# Minibinder mutations against a DUF2267 domain protein

The target is a DUF2267 domain-containing protein from Propionibacteriales, or possibly one domain of it. Its site is mostly helical, with nonpolar side chains interspersed among lysines and arginines. The starting binder has 73 residues in three helices.

Target sequence: MSLSKQLLTKKNRPPLVTDLVDVVRQEVADKKGVSGATLKAGYATATKMMPDLVRKAVRKLLPDALSALEPFWEKFVADGGPDFGAYLAQHGEQVTAALLAITDARAEATSKEALKKVYRALRAKADAHVQAALPRLGATVQKHATRTP

Starting binder: DDDEKEKISIKEFQRELKKLFKYFEENDHDPDEEVRDVMIIELIIILMADAGNGERAIRLLRELIEALEEEDQ

In silico complex, binder last:
């Protein structure tokens, strides 16, 4: 059964979204130094101004994200590995490219040319942040995919 | 001293970010487009934090707000 068919059901999607929101919070909490302080301040401001922002973003991106992860999940299961997060990290370049294709498409779809320009200027930096999140992302997906229906 | 300078920079970053959110709230004509734009802004904030310089983040936010205002005229 595909990740999407299993995890996007009425029963399984809400707890997965909640855990993925927590993944974002944990990734922000782990950032260090001056850049970490700025990121934490931005995260705090964004979540205060729009309390459901992160949840809405996760929920909106989830179908495409699961579709992008599907080939990696199928291979992982066939290989019999213990840790999908570690598997994603081992294939980090390919996984990151597949996930960033989603945000690339969303940036292209915006009617705000100023946002497209800023996204293009910063896109090269996204790889490292996505790769850093792969262990938690994969572990969370695996947790929900291995629950008995 | 360094702590006070850093706190002032962070507060200024937060103030500029609030202006951007307020801009989108006041100029949103399409809920689906607003969600998309906010997600792109959140990604931009995360990526700007990687630059390690709150002053650059503040400048980028100001330039972004100005460019958006010009586009919407």
């Amino acid at each position: 059964m595909s990740l999407s068919k299993q995890l996007l059901t009425k029963k399984n999607r809400p707890p997965l979204v909640t855990d993925l929101v927590d993944v974002v919070r944990q990734e922000v909490a782990d950032k260090k130094g001056v850049s970490g302080a700025t990121l934490k301040a931005g995260y705090a401001t964004a979540t205060k101004m729009m309390p459901d922002l992160v949840r809405k973003a996760v929920r909106k991106l989830l179908p495409d994200a699961l579709s992008a992860l599907e080939p990696f999940w199928e291979k992982f299961v066939a290989d019999g590995g213990p840790d999908f997060g570690a598997y994603l990290a081992q294939h980090g370049e390919q996984v990151t490219a597949a996930l960033l294709a989603i945000t690339d498409a969303r940036a292209e779809a915006t009617s705000k040319e100023a946002l497209k320009k800023v996204y293009r200027a910063l896109r090269a930096k996204a790889d490292a942040h996505v790769q850093a999140a792969l262990p938690r992302l994969g572990a969370t997906v695996q947790k929900h995919a291995t629950r008995t229906p | 001293d360094d702590d006070e300078k850093e706190k002032i920079s962070i507060k200024e970053f937060q103030r500029e970010l609030k202006k951007l959110f307020k801009y989108f709230e006041e100029n949103d004509h399409d809920p689906d487009e607003e969600v998309r734009d906010v997600m792109i802004i959140e990604l931009i904030i995360i990526l700007m934090a990687d630059a390690g310089n709150g002053e650059r983040a503040i400048r980028l936010l100001r330039e972004l707000i100005e460019a958006l205002e010009e586009e919407d005229q």

All structures and binding changes here are computed predictions, and none is measured. Each mutant is made from, and compared with, the template, meaning the best design so far. Mutations always refer to the binder.

## The end of helix 2 and its surroundings

In the starting binder, A49 rests on target L39, and L64 on target A114, L115 and V118. Carrying A49L/L64Q, the binder is predicted to attach less firmly. No reliable pose emerges. Leucine may crowd a tight spot, or glutamine may be too polar for its nonpolar partners.

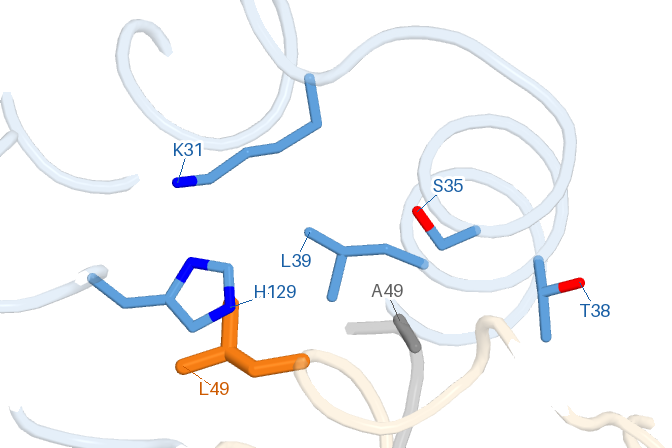
A49L near target S35, T38, L39 and H129, with the old side chain gray, the new one orange and target residues blue, as in all close-ups. These views use one predicted model apiece and draw its polar contacts as dashes; the text goes by what most predictions agree on, which may be fewer bonds.

K18E/D50E changes a lysine lying against target T45 and M49 and an aspartate hydrogen-bonded to target H129. In the predictions, the pair appears to boost binding, and it becomes the template. E18 keeps its packing and adds a salt bridge to target K48, while E50 makes no lasting contact. Replacing like charges with opposite ones plausibly helps, though neither mutation is tested alone.

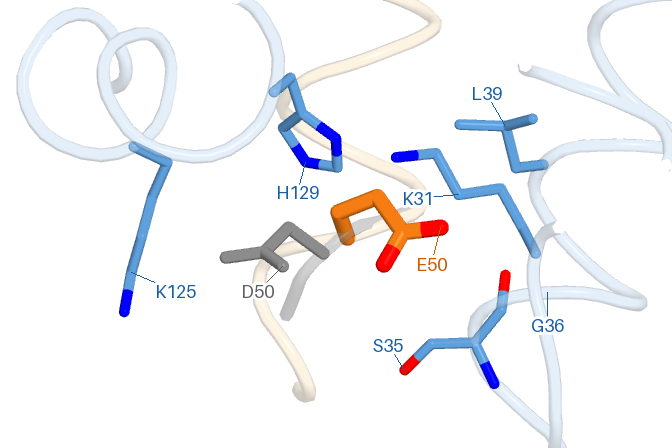
D50E near target S35, L39, K125 and H129.

I45N/I46F/L64M/E71D alters two isoleucines with no stable contact in this template, the packed L64, and E71, which hydrogen-bonds to the backbone of target E113 and A114. Applied to the template, the set strongly disfavors predicted binding. The complex cannot be placed with confidence. Asparagine may disturb a nonpolar face, or aspartate may fall short of the backbone, but the cause is unresolved.

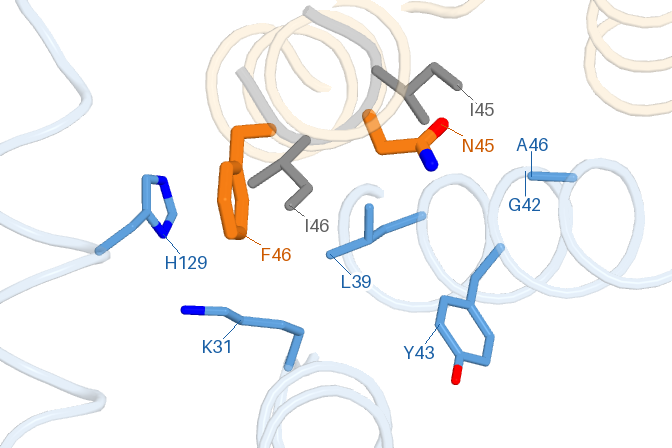
I46F and I45N near target L39, G42, Y43 and H129.

In E6I/E42F, binder E6 only grazes target V34, and E42 has no consistent partner. These mutations probably leave the modelled binder holding the target more tightly, and both are kept. I6 packs against target V34, and F42 against target L53 and V54. Each replaces a charge beside nonpolar surface with a hydrophobic group, so either could contribute.

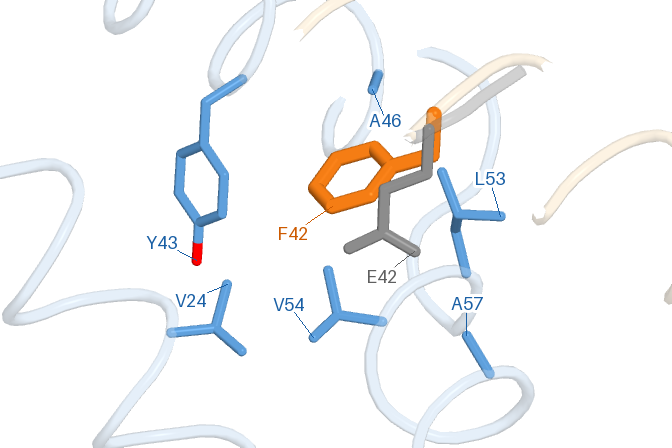
E42F among target V24, Y43, A46, L53 and V54.

A67G removes a methyl group from helix 3 that scarcely reaches target A114. With it, the binder is expected to attach with about equal firmness, and the template stands. Glycine remains just as marginal, suggesting that the methyl adds little.

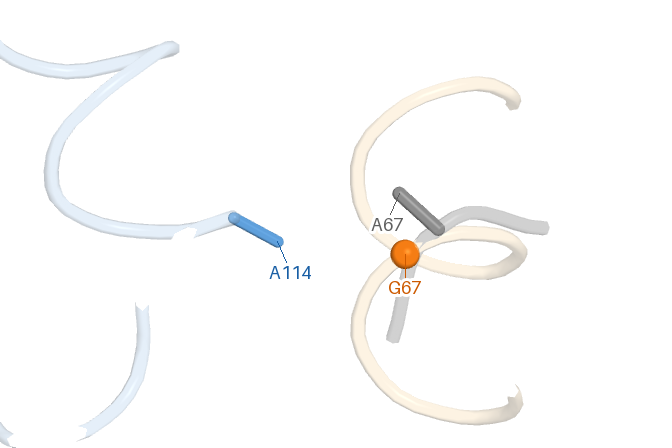
A67G beside target A114.

A49N replaces the alanine that now sits against target T38 and L39. The mutation appears to compromise computed binding. N49 touches target S35, L39 and H129 and makes hydrogen bonds involving the main chain at target S35 and G36, but leaves T38. The new bonds may not repay the cost of fitting a larger polar group here.

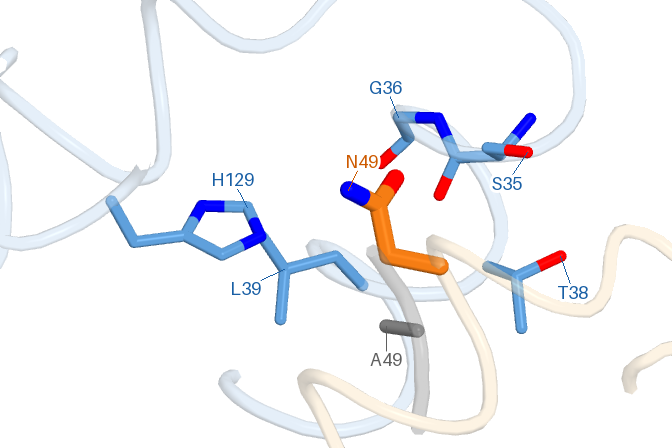
A49N near target S35, G36, T38, L39 and H129.

## Polar anchors and the body of helix 2

Q14Y/D37N changes two polar anchors. Binder Q14 hydrogen-bonds to target T45 and the A41 backbone, while D37 bonds to target T110, pairs with K112 and touches L115. Made on the template, the pair heavily disfavors modelled binding. No dependable pose results. Tyrosine probably cannot reproduce the amide's bonds, and asparagine cannot form a salt bridge, so both are suspects.

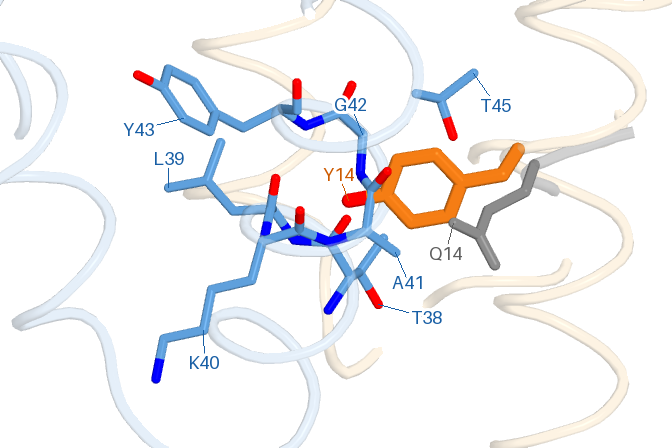
Q14Y near target A41, G42 and T45, with the mutant laid onto the earlier design's pose.

Y23K/D32Y/D37T/I45V again replaces D37, along with I45, which packs on target G42. Binder Y23 only brushes target K112, and D32 has no regular contact. The prediction is that this mutant binds far less tightly. Its placement is uncertain. Loss of the D37 charge is shared with the previous mutant, which suggests a cause without isolating it.

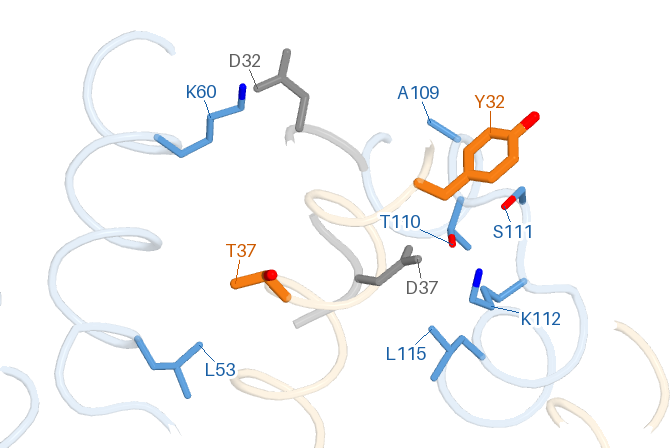
D37T and D32Y near target T110, S111, K112 and L115, with the mutant laid onto the earlier design's pose.

V38A/L43D/I46F/L47M runs along helix 2, where V38 touches target M50 and L53, L43 touches target T103, I46 target L39, and L47 target L122 and A126. Carrying all four, the binder is predicted to attach far more firmly, and this becomes the template. A38 keeps its partners, and D43 forms a salt bridge with target R106. F46 spans target V28, L39 and H129, while M47 extends its reach to target Y119, R123 and K125.

Broader packing and charge pairing may both contribute. I46F also belonged to an earlier mutant with much weaker predicted binding, a reminder that a combined result does not grade each member.

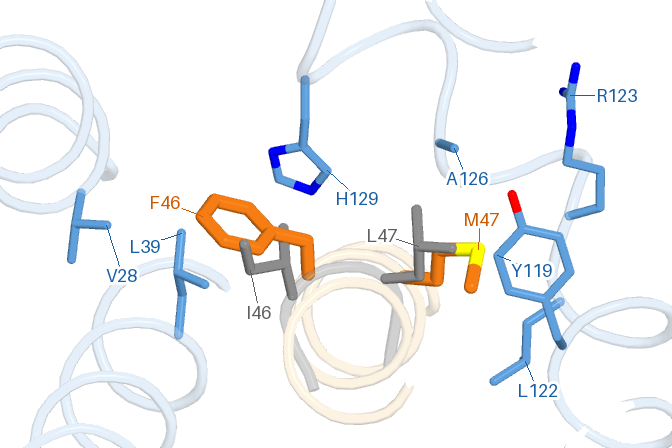
L47M and I46F among target V28, L39, Y119, L122, R123, A126 and H129.

## The faces around target K60 and V118

M39F replaces a methionine lying against target A57, K60 and R106. By the computation, it appears to weaken binding. F39 gains target L61 and T103 but leaves K60, and nearby binder E34, V35 and A38 lose contacts. A rigid ring may fit this space less well than a flexible chain.

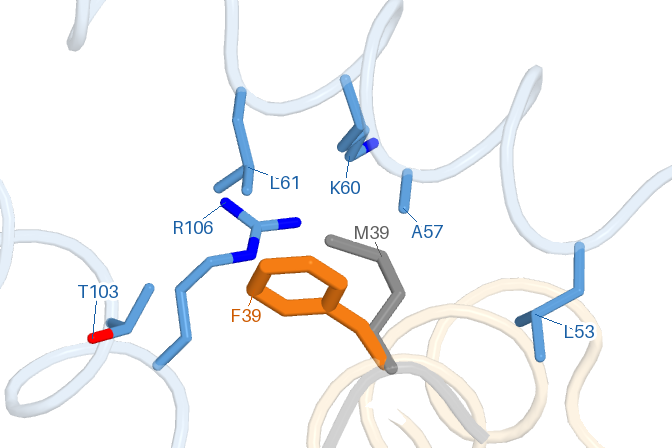
M39F near target A57, K60, L61, T103 and R106.

R36E reverses the charge of an arginine packed against target R106, A109 and T110. Applied to the template, it favors predicted binding and is carried forward. E36 forms salt bridges with target K60 and R106, although binder D37 loses its hydrogen bond to target T110. As a lone mutation, it gives good grounds to infer that this basic patch prefers an acid.

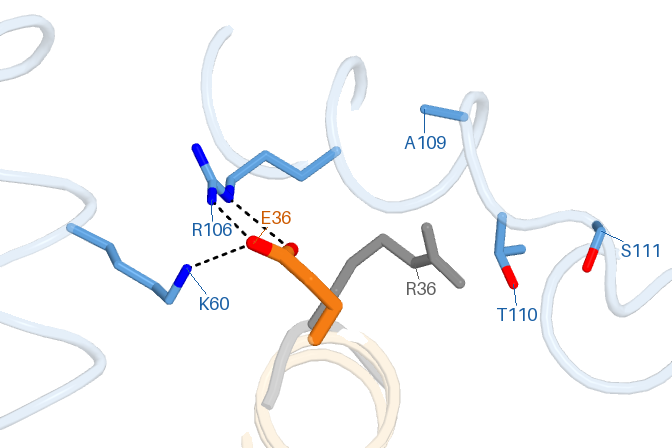
R36E near target K60, R106 and T110.

In I44L/A49S, binder I44 packs on target V118 and Y119, while A49 touches target T38 and L39 and makes a backbone hydrogen bond to target S35. The modelled binder probably holds about as tightly as before, so neither is adopted. Both new residues keep those contacts. Serine, unlike asparagine, may be small enough for position 49.

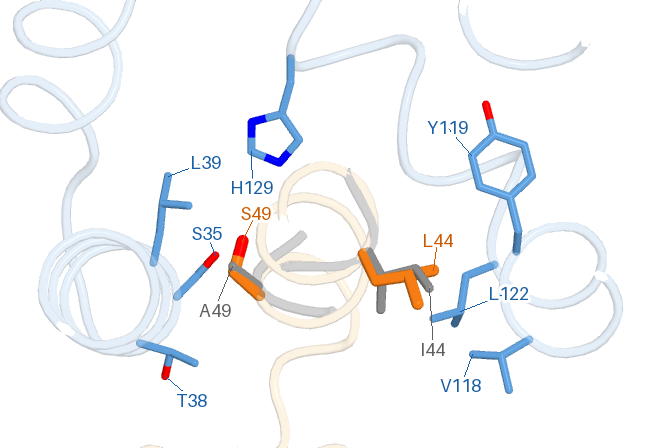
A49S and I44L near target S35, T38, L39, V118 and Y119.

E18V/F24M/I44F/A51Q alters the E18 salt bridge to target K48, the F24 packing on target K112 and L115, the I44 packing on target V118 and Y119, and the A51 contact with target K125. With this set, the binder is expected to attach much less firmly. V18 retains only target M49, M24 shifts to target M50, F44 keeps only target V118, and Q51 has no stable partner. The losses are too widespread to assign to one mutation.

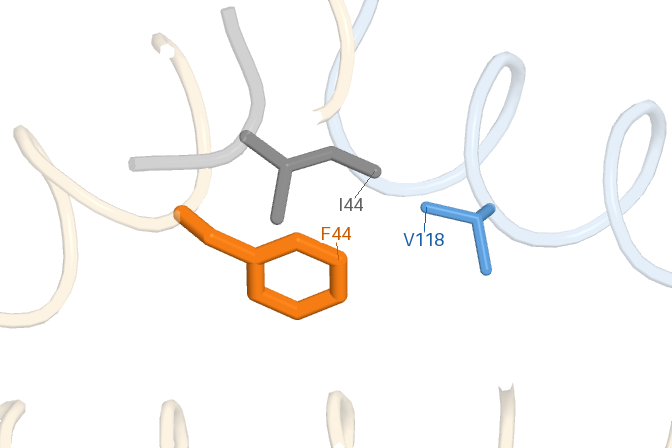
I44F beside target V118, with the old binder laid onto the new pose.

I44L alone changes the branching of the side chain on target V118 and Y119. In the model it appears neutral for binding, and the template is unchanged. Leucine keeps both partners, although binder D43 slips off target Y119. Either aliphatic shape seems to serve.

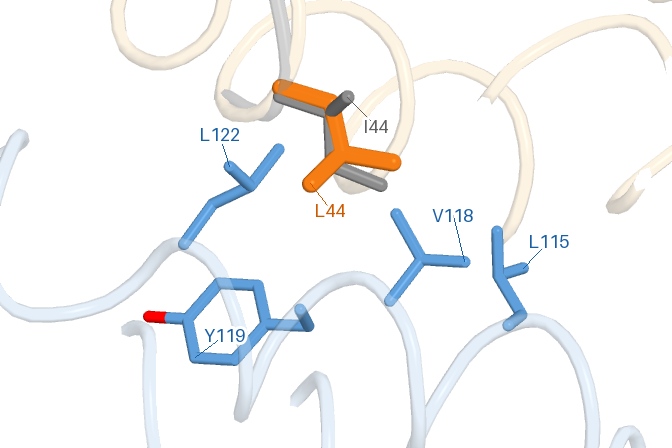
I44L near target L115, V118, Y119 and L122.

V35Y/A49S pairs the serine substitution beside target T38 and L39 with replacement of a valine touching target K56 and K60. On the template, this is roughly neutral for predicted binding and is not kept. Y35 trades target K60 for M50 and L53, while S49 keeps its backbone bond but loses target T38. Gains and losses may cancel.

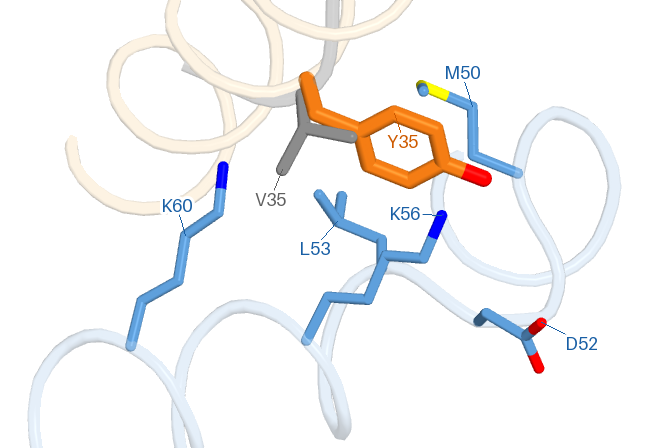
V35Y near target M50, L53, K56 and K60.

M39F is now made alongside E36, where the methionine touches target A57, K60, L61 and R106. The mutation probably leaves the binder less tightly bound in the modelled complex. This time the ring reaches target L53 and K56 and gives up L61 and R106. Weaker predictions with two different contact patterns suggest that methionine's adaptable shape matters.

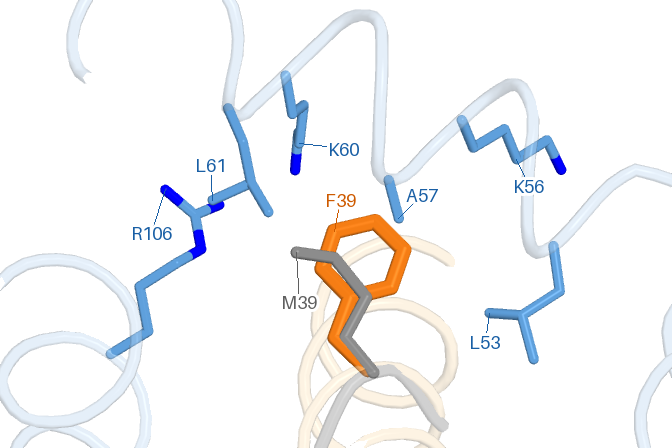
M39F near target L53, K56, A57, K60, L61 and R106.

## The binder's loop and the patch at target V24

D28V/A67G changes a loop aspartate paired with target K112 and the alanine at the fringe of target A114. Carrying both, the binder is predicted to attach about as firmly, and the template stays. V28 hardly meets the lysine, and G67 remains peripheral. The salt bridge seems dispensable, perhaps because binder E33 and D37 also pair with target K112.

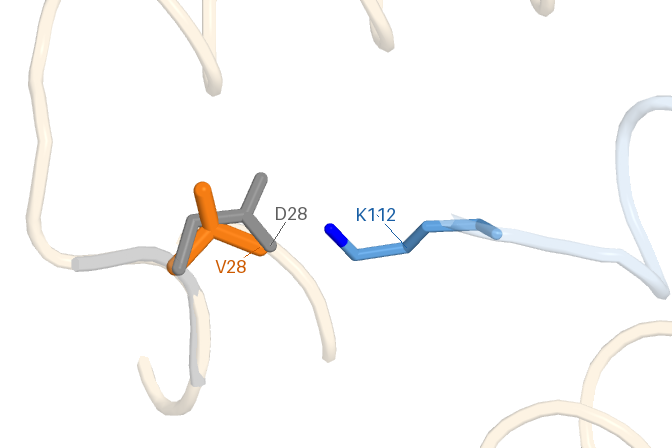
D28V beside target K112.

F42Y/E50Q modifies a ring now surrounded by target V24, Y43, A46, L53 and V54, and a glutamate lying against target K125 and A128. The pair appears to compromise predicted binding and is dropped. Y42 keeps the same neighbours, and Q50 trades target A128 for a hydrogen bond to H129. Burying a hydroxyl or removing a charge near target K125 could be responsible, but the contacts alone do not explain the result.

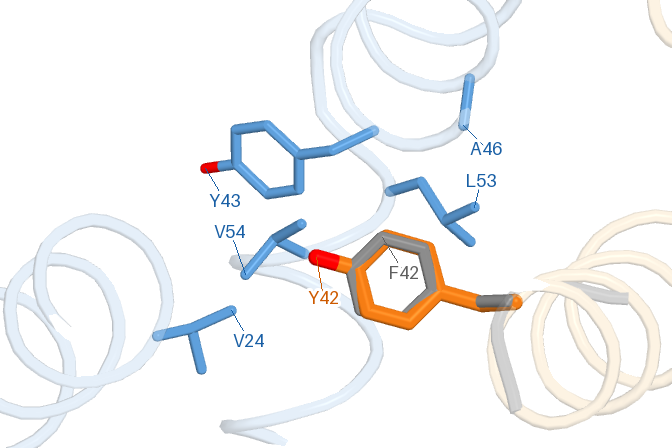
F42Y among target V24, Y43, A46, L53 and V54.

## What the target wants from a binder

The best design carries E6I/K18E/R36E/V38A/E42F/L43D/I46F/L47M/D50E. Its predicted binding is far better than that of the starting binder, and its interface is modelled with confidence.

Final binder: DDDEKIKISIKEFQRELEKLFKYFEENDHDPDEEVEDAMIIFDIIFMMAEAGNGERAIRLLRELIEALEEEDQ

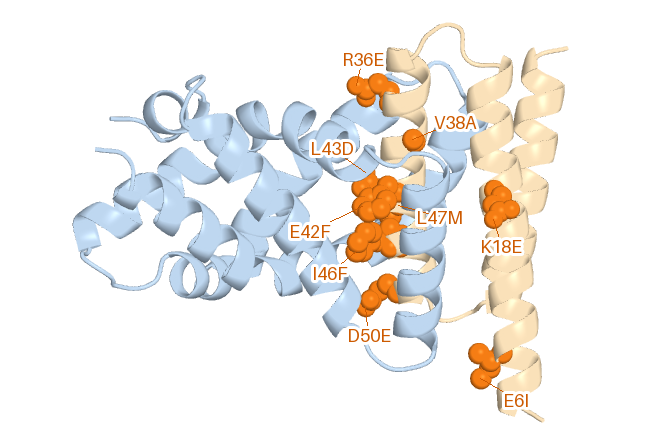
The final complex, with the target pale blue, the binder pale orange and side chains that differ from the start as orange spheres.

The predictions favor a largely hydrophobic helix 2 at the centre of the interface. Binder F42 occupies the patch around target V24 and V54, F46 lies between target V28, L39 and H129, and M47 runs along target Y119 to A126, though each was introduced with other mutations. Position 39 favors methionine over phenylalanine, position 44 accepts isoleucine or leucine, and position 49 suits alanine or serine. On the flanks, binder L17 and F21 pack near target T45 and A46, and binder F24 and L64 on target L115.

Around this core, the predictions favor acids facing the target's basic residues. Binder E36 against target K60 and R106 is the clearest case, with less direct support for E18 at target K48 and D37 at target K112. Binder Q14 and E71 supply hydrogen bonds that appear worth preserving, whereas positions 28, 35 and 67 tolerate the changes tried.

The predictions argue against a positive charge at binder position 36, phenylalanine at 39 and larger side chains at 49. More tentatively, they discourage neutralizing D37 or adding polar groups at 42, 45 and 64.